The starting design is a nanobody (VHH) modelled against a DUF3124 domain-containing protein from Oscillatoriales. All structures and outcomes here come from computation, and no affinity has been measured. Residues are numbered sequentially along each chain, without an antibody numbering scheme.

Target: MKQIFQCIFLTIAITLLWSCTSTQIIQQPLSQSSQDNNTAIAVNSPSAQETEIILTENLEIATGQTIYVPIYSHVYYANQQRIYNLSATLSIRNTDLTNSIIITAVKYYDTDGKLVKQYVQNPLKLGPLVSRDFYLEQKDTTGGSGANFLVEWVAEKQVNEPIVEAVMVGVSGSQAVAFSSSGKVIQNKIK

Starting binder: QVQLAESGGGLVQPGGSLRLSCSASGGAFILFNLGWYRQAPGKQRELVASIGFGFDGDTNYADSVKGRFTISRDNVEKRVYLEMNNLKPEDTAVYYCNARLNGKDYWGQGTQVTVSS

Computed backbone of the complex, before any changes:
Amino acid sequence: MKQIFQCIFLTIAITLLWSCTSTQIIQQPLSQSSQDNNTAIAVNSPSAQETEIILTENLEIATGQTIYVPIYSHVYYANQQRIYNLSATLSIRNTDLTNSIIITAVKYYDTDGKLVKQYVQNPLKLGPLVSRDFYLEQKDTTGGSGANFLVEWVAEKQVNEPIVEAVMVGVSGSQAVAFSSSGKVIQNKIK
Amino acid sequence: QVQLAESGGGLVQPGGSLRLSCSASGGAFILFNLGWYRQAPGKQRELVASIGFGFDGDTNYADSVKGRFTISRDNVEKRVYLEMNNLKPEDTAVYYCNARLNGKDYWGQGTQVTVSS
């Protein structure tokens, strides 16, 4: 009798702790990031100039890739005359636990393959597990539904491949659409 | 220290061709913006062509050389090239290799190109 009651109380206490943890995780509402003064939340990500690459003799590049990321500045709904404009957030994530990568290009191309914008003016170093994002505003319709980012990166050593992906978000009235696009490696560079 | 060395200059007749080469040592070559500049006697050094860092860096050309000159880079061999076709006497100058990163410039010693009949 006493030993069974102790096991029951311990089981209840464990489940309550897990429930509280899960409830806290759910408390990341999208509305906090979309407040009016939070459209003015400058994503104060370090600029390429703030992440200086110190050039030293004998710095050698061992590996690199070019990654294609499909981007939609809009989608059609109902018919081709109905357009839902989208923002896009490109994310470049260094998944290596110990080594840095260097971003050498982030280029936005429209549906016709025309370069629209280059986002990286200087090489950008990402330390272990560091991520960097690049943003296309919902009002920016220059890309179309067949746009892309081309991302180039290099590293001094063999590294875990970075994750490169985009999230498109459209908000209109009380409705929102969100979906992701995964990057595809289209070239492996330098052994 | 980044070091640059030009080669491939010389004397050529009008309408001829030359290929300039610049080898680089020190630093990570792929991270540099690269360019060719030239300086004629009594004139200021001017940009001839540039190529951006990375695998597929953008190219830019002076108007006087568009369609005649081609810049390229070889990131494996750590070289930048200038293919010069249909050369004119006005192209006579010392040609300099340039590498730029984070606002800092590195220069080669220059190679003479002379176009004369």

The binder's CDR1 lies against a largely hydrophobic patch that includes target L55, L59, I61 and I102. CDR2 rests two phenylalanines on the target's strands and neighbouring loop, while its D58 forms a salt bridge with target K107. From CDR3, L101 reaches target L55 and P123. Every substitution below is in the binder, and each mutant is built on and compared with the incumbent, the best design so far.

## F53Y

In CDR2, F53 packs against target T104 and the loop from V120 to P123. Is F53Y predicted to bind worse than the incumbent?

Yes, worse. Tyrosine keeps most of these contacts but loses target V120, and binder F32 leaves target L55. The added hydroxyl gains no hydrogen bond, so it may simply be awkward to accommodate.

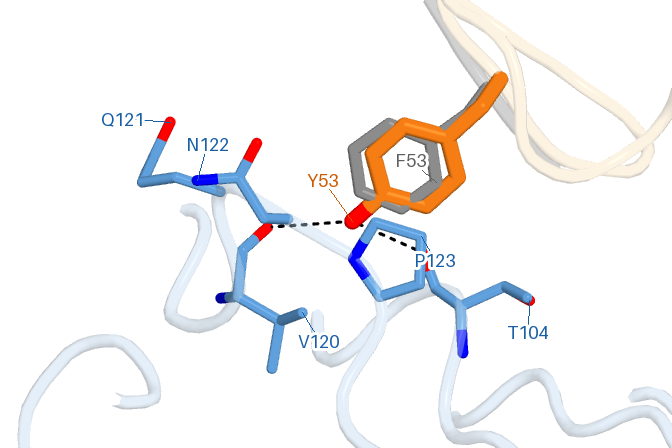
F53Y beside target T104 and V120 to P123, with the old side chain gray, the new one orange and target residues blue. Dashes in these pictures mark polar contacts in a single prediction; the description keeps to bonds found in a majority of the models.

## F32V/F55D

CDR1's F32 touches target L55. CDR2's F55 lies against target E152, V154, K189 and I190, and its backbone hydrogen-bonds to E152. Does F32V/F55D hurt or help predicted binding?

It hurts badly, leaving no reliable pose. Aspartate near target E152 could be repelled, but two aromatic rings disappear together, so the blame cannot be assigned.

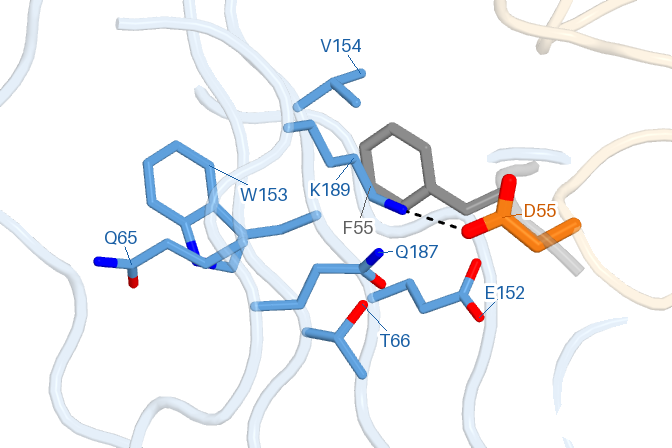
F55D with target E152, V154 and K189.

## F55A/L101A

This mutant trims both F55 and CDR3's L101, which contacts target L55 and P123. Is F55A/L101A likely to strengthen binding?

No, the prediction is weaker. A55 retains only the backbone hydrogen bond, A101 loses target P123, and binder I30 slips off target I61. Lost hydrophobic packing is the likely cost, at either site or both.

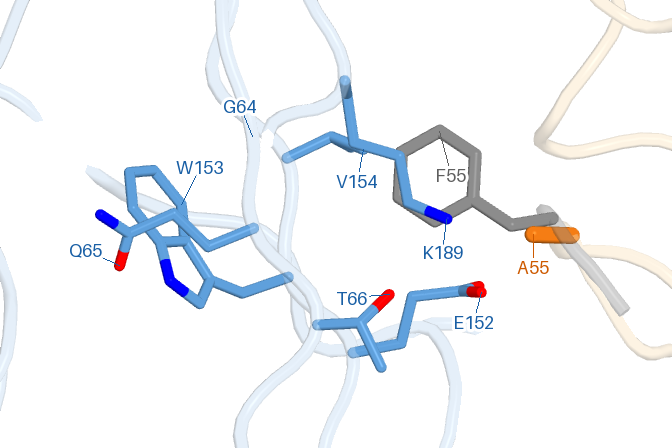
F55A with target E152, V154 and K189.

## A28R/F53S

A28 in CDR1 nestles against target L59 and I61, while F53 covers target T104 and the adjacent loop. Does A28R/F53S hurt modelled binding?

Yes, severely, and the binder finds no convincing placement. A long, charged arginine may crowd the first site, while serine may leave the second underfilled.

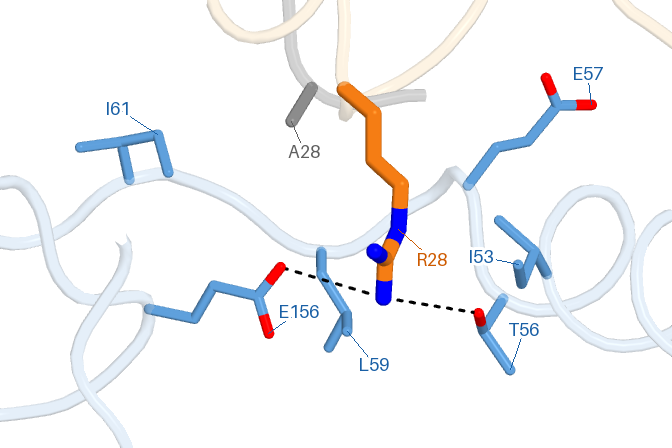
A28R with target E57, L59 and I61.

## I30T/G103H

CDR1's I30 leans on target I61, and CDR3's G103 has no consistent partner. What's the verdict on I30T/G103H?

Favourable: predicted binding improves, and this mutant becomes the incumbent. T30 only grazes target I61 and V154, and H103 makes no lasting contact. The contacts do not explain the gain.

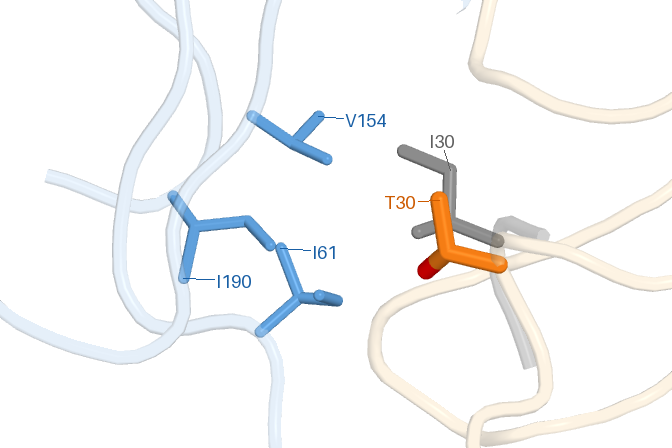
I30T with target I61, V154 and I190.

## F53I

The ring of F53 still spans target T104 and V120 to P123. Does F53I improve complementarity at the interface?

Yes, modelled binding improves, and I53 is carried forward. It touches a smaller area, just target T104, N122 and P123. A compact, β-branched hydrophobe may fit this spot more comfortably than a ring.

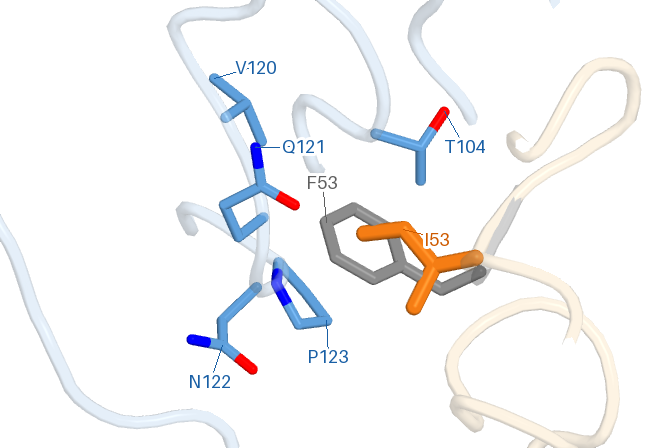
F53I with target T104 and V120 to P123.

## G26A/L31G

In CDR1, G26 brushes target E57, and L31 sits against target I102 and P123. Is G26A/L31G expected to bind worse than the incumbent?

Yes, far worse, with no trustworthy pose. Glycine removes leucine's hydrophobic contact and may loosen the loop, a plausible cause, though G26A is not tested separately.

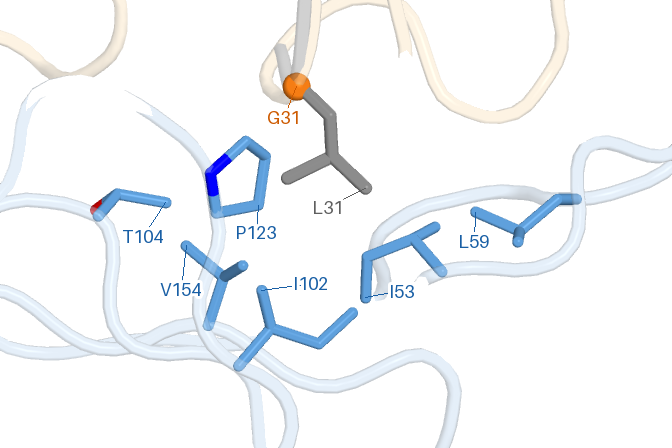
L31G laid onto the incumbent's pose, with target I102, T104 and P123.

## I53F/D56T

Binder I53 contacts target T104, N122 and P123. Nearby, D56 hydrogen-bonds through its backbone to target K107 but sits close to the like charge of target E152. Does I53F/D56T help or hurt in the model?

It hurts. T56 removes the like-charge pairing and adds a hydrogen bond to K107, while F53 regains target Q121. Since isoleucine has already beaten phenylalanine here, the reversal could explain the loss, leaving the value of D56T unknown.

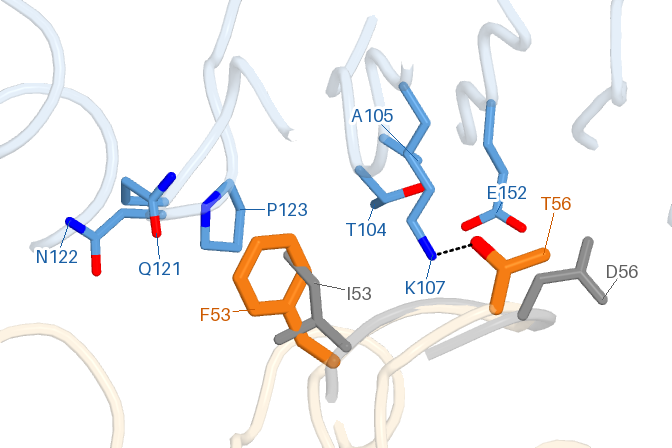
I53F/D56T with target T104, K107, P123 and E152.

## I53L/F55L

Binder I53 rests on target T104, N122 and P123, and F55 on target E152 and K189. Are two leucines, I53L/F55L, likely to strengthen binding?

No, predicted binding is much weaker. The leucine at 53 loses target N122, while the one at 55 keeps its predecessor's contacts and adds target V154. These modest shifts hardly explain the drop, but shape may matter as well as hydrophobicity.

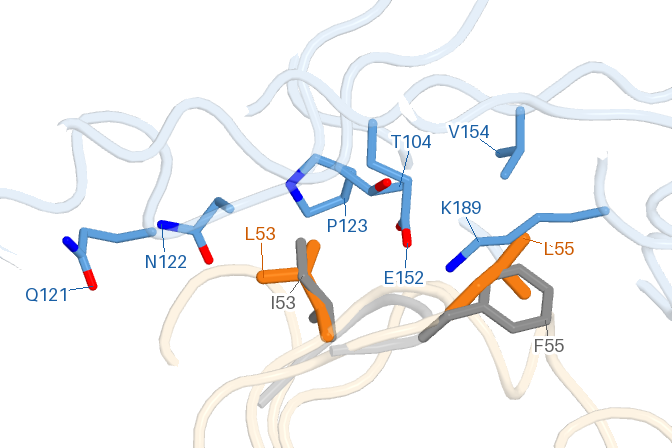
I53L/F55L with target T104, P123, E152, V154 and K189.

## I53N

Asparagine offers a polar group of roughly similar size where binder I53 meets target T104, N122 and P123. Does I53N hurt predicted binding?

Yes, greatly, and no dependable pose remains. This single substitution suggests that the site needs nonpolar packing, as an amide would shed water without necessarily finding hydrogen-bond partners.

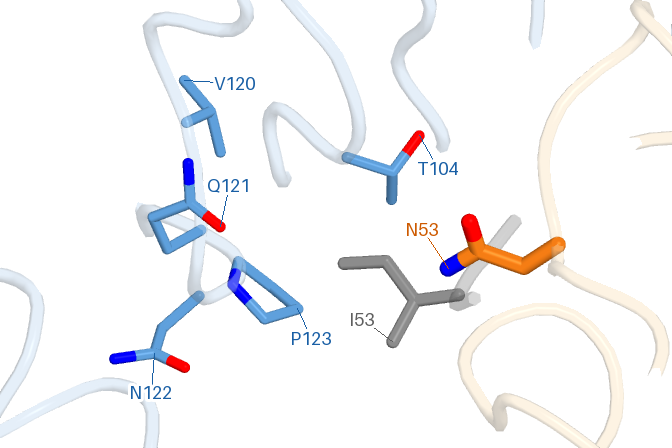
I53N with target T104 and V120 to P123.

## G26P/F32S

In the incumbent, G26 and F32 make only glancing contact with target E57 and L55, respectively. How does G26P/F32S fare?

It is neutral, with predicted binding about the same, and the incumbent stays. P26 still brushes E57, and S32 has no regular contact. The F32 ring seems dispensable in this pose, which points tentatively to F55D in the earlier F32V/F55D mutant.

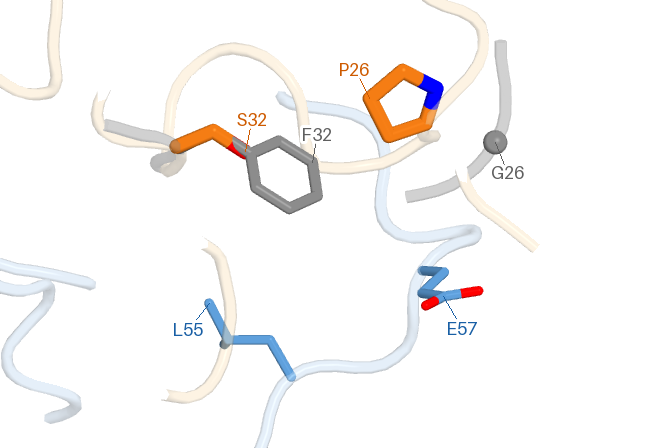
G26P/F32S with target L55 and E57.

## L31F

L31 meets target I102 and P123 in the hydrophobic patch. Does L31F give a better fit?

No, modelled binding worsens. The ring keeps both partners and adds target L55, L59, I61, T104 and V154, while the backbone of binder D56 gains a hydrogen bond to target E152. However, binder A28 loses target L59, so the extra bulk may displace CDR1.

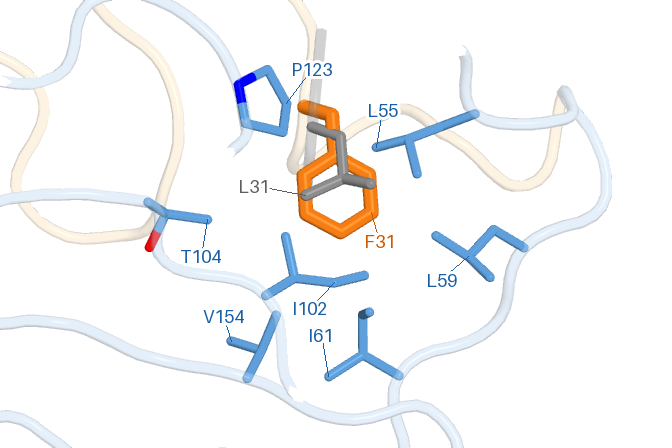
L31F with target L59, I61, I102, P123 and V154.

## G26T/N102F

G26 skims target E57, while CDR3's N102 hydrogen-bonds to the backbone of target I53, in a helix. Is G26T/N102F predicted to bind worse than the incumbent?

No, it is better, and both substitutions are kept. T26 hydrogen-bonds to the backbone of target E57, and F102 packs against target I53, N122 and P123.

The pose also shifts. Binder G27 and A28 form backbone-to-backbone hydrogen bonds with target I61 and L59, respectively, and A28 meets target E57. Binder K78 loses its salt bridge to target E60, and L101 leaves target L55. The new packing and backbone pairing probably outweigh these losses, though neither substitution can claim sole credit.

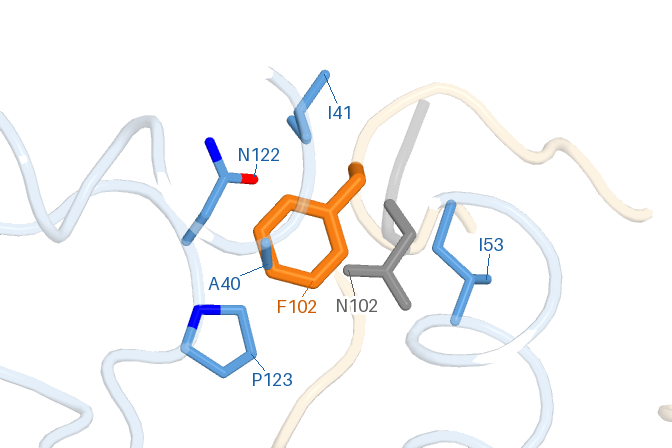
N102F with target I53, N122 and P123, the old binder laid onto the new pose.

## F55A/F102W

F55 covers target E152, V154 and K189, while F102 bridges target I53 and the loop at P123. Does F55A/F102W hurt or help the prediction?

It hurts heavily, and the model cannot place the binder with confidence. Alanine gives up packing, and tryptophan may be too large for its site. Either could be responsible.

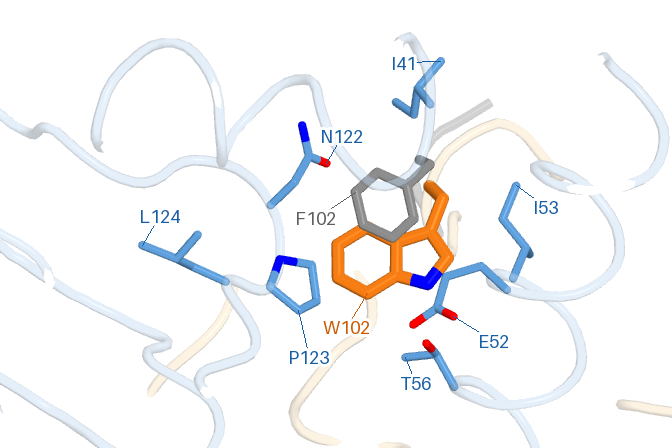
F102W laid onto the incumbent's pose, with target I53, N122 and P123.

## T26V/G57S

T26 hydrogen-bonds to the backbone of target E57, and CDR2's G57 lightly touches target K107. Is T26V/G57S likely to strengthen binding?

No, predicted binding falls sharply, with no credible pose. Valine lacks threonine's hydroxyl, though earlier designs dock with glycine or proline there. The shifted pose may depend on that bond, or CDR2 may need glycine's flexibility.

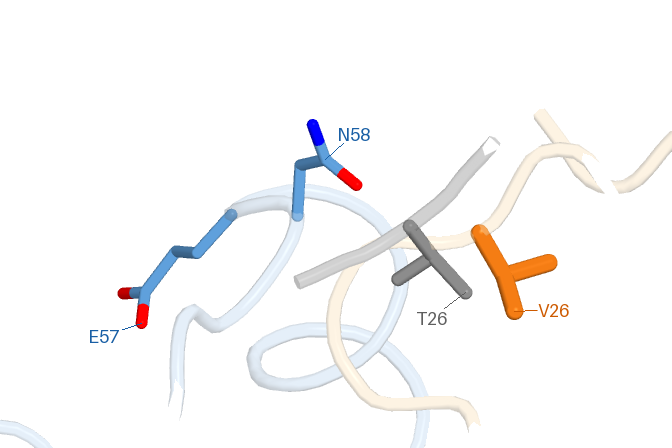
T26V with target E57 and N58.

## L101D

L101 now lies against target I53, T56, E57 and P123. Does L101D hurt modelled binding?

Yes, by a wide margin. D101 touches only target I54, and CDR1 suffers too: T26 and A28 lose their interactions with target E57, and L31 leaves target I61. A carboxylate probably suits neither the nonpolar surface nor the nearby glutamate.

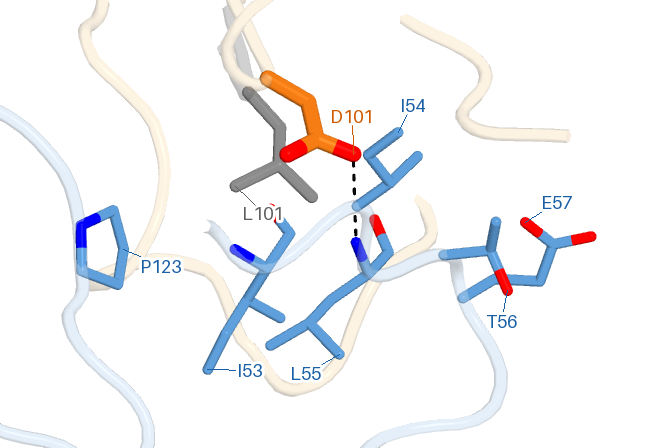
L101D with target I53, I54, T56, E57 and P123.

## What this target wants

The best design carries G26T/I30T/F53I/N102F/G103H. It is predicted to bind far better than the start, with a confidently modelled interface.

Final binder: QVQLAESGGGLVQPGGSLRLSCSASTGAFTLFNLGWYRQAPGKQRELVASIGIGFDGDTNYADSVKGRFTISRDNVEKRVYLEMNNLKPEDTAVYYCNARLFHKDYWGQGTQVTVSS

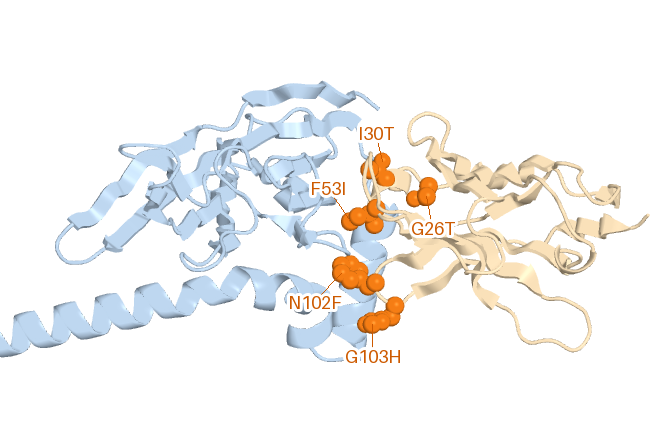
The final complex, with the target pale blue, the binder pale orange and side chains that differ from the start as orange spheres.

The predictions favor well-fitted hydrophobic side chains around target P123: leucine at binder 31, isoleucine at 53, leucine at 101 and phenylalanine at 102. Binder F55 covers a second patch at target V154 and K189. The evidence for 55 and 102 comes only from paired substitutions.

Polar contacts surround this core in the favored model. Binder T26, G27 and A28 bond to the target backbone between E57 and I61. Binder D58 pairs with target K107, and binder K104 with target E50 and E57, although neither is varied here.

The predictions argue against aromatic rings at binder 31 or 53, asparagine at 53 and negative charge at 101, and more tentatively against shrinking 31 or 55. On this target, the shape of a side chain appears to count for more than how many residues it touches.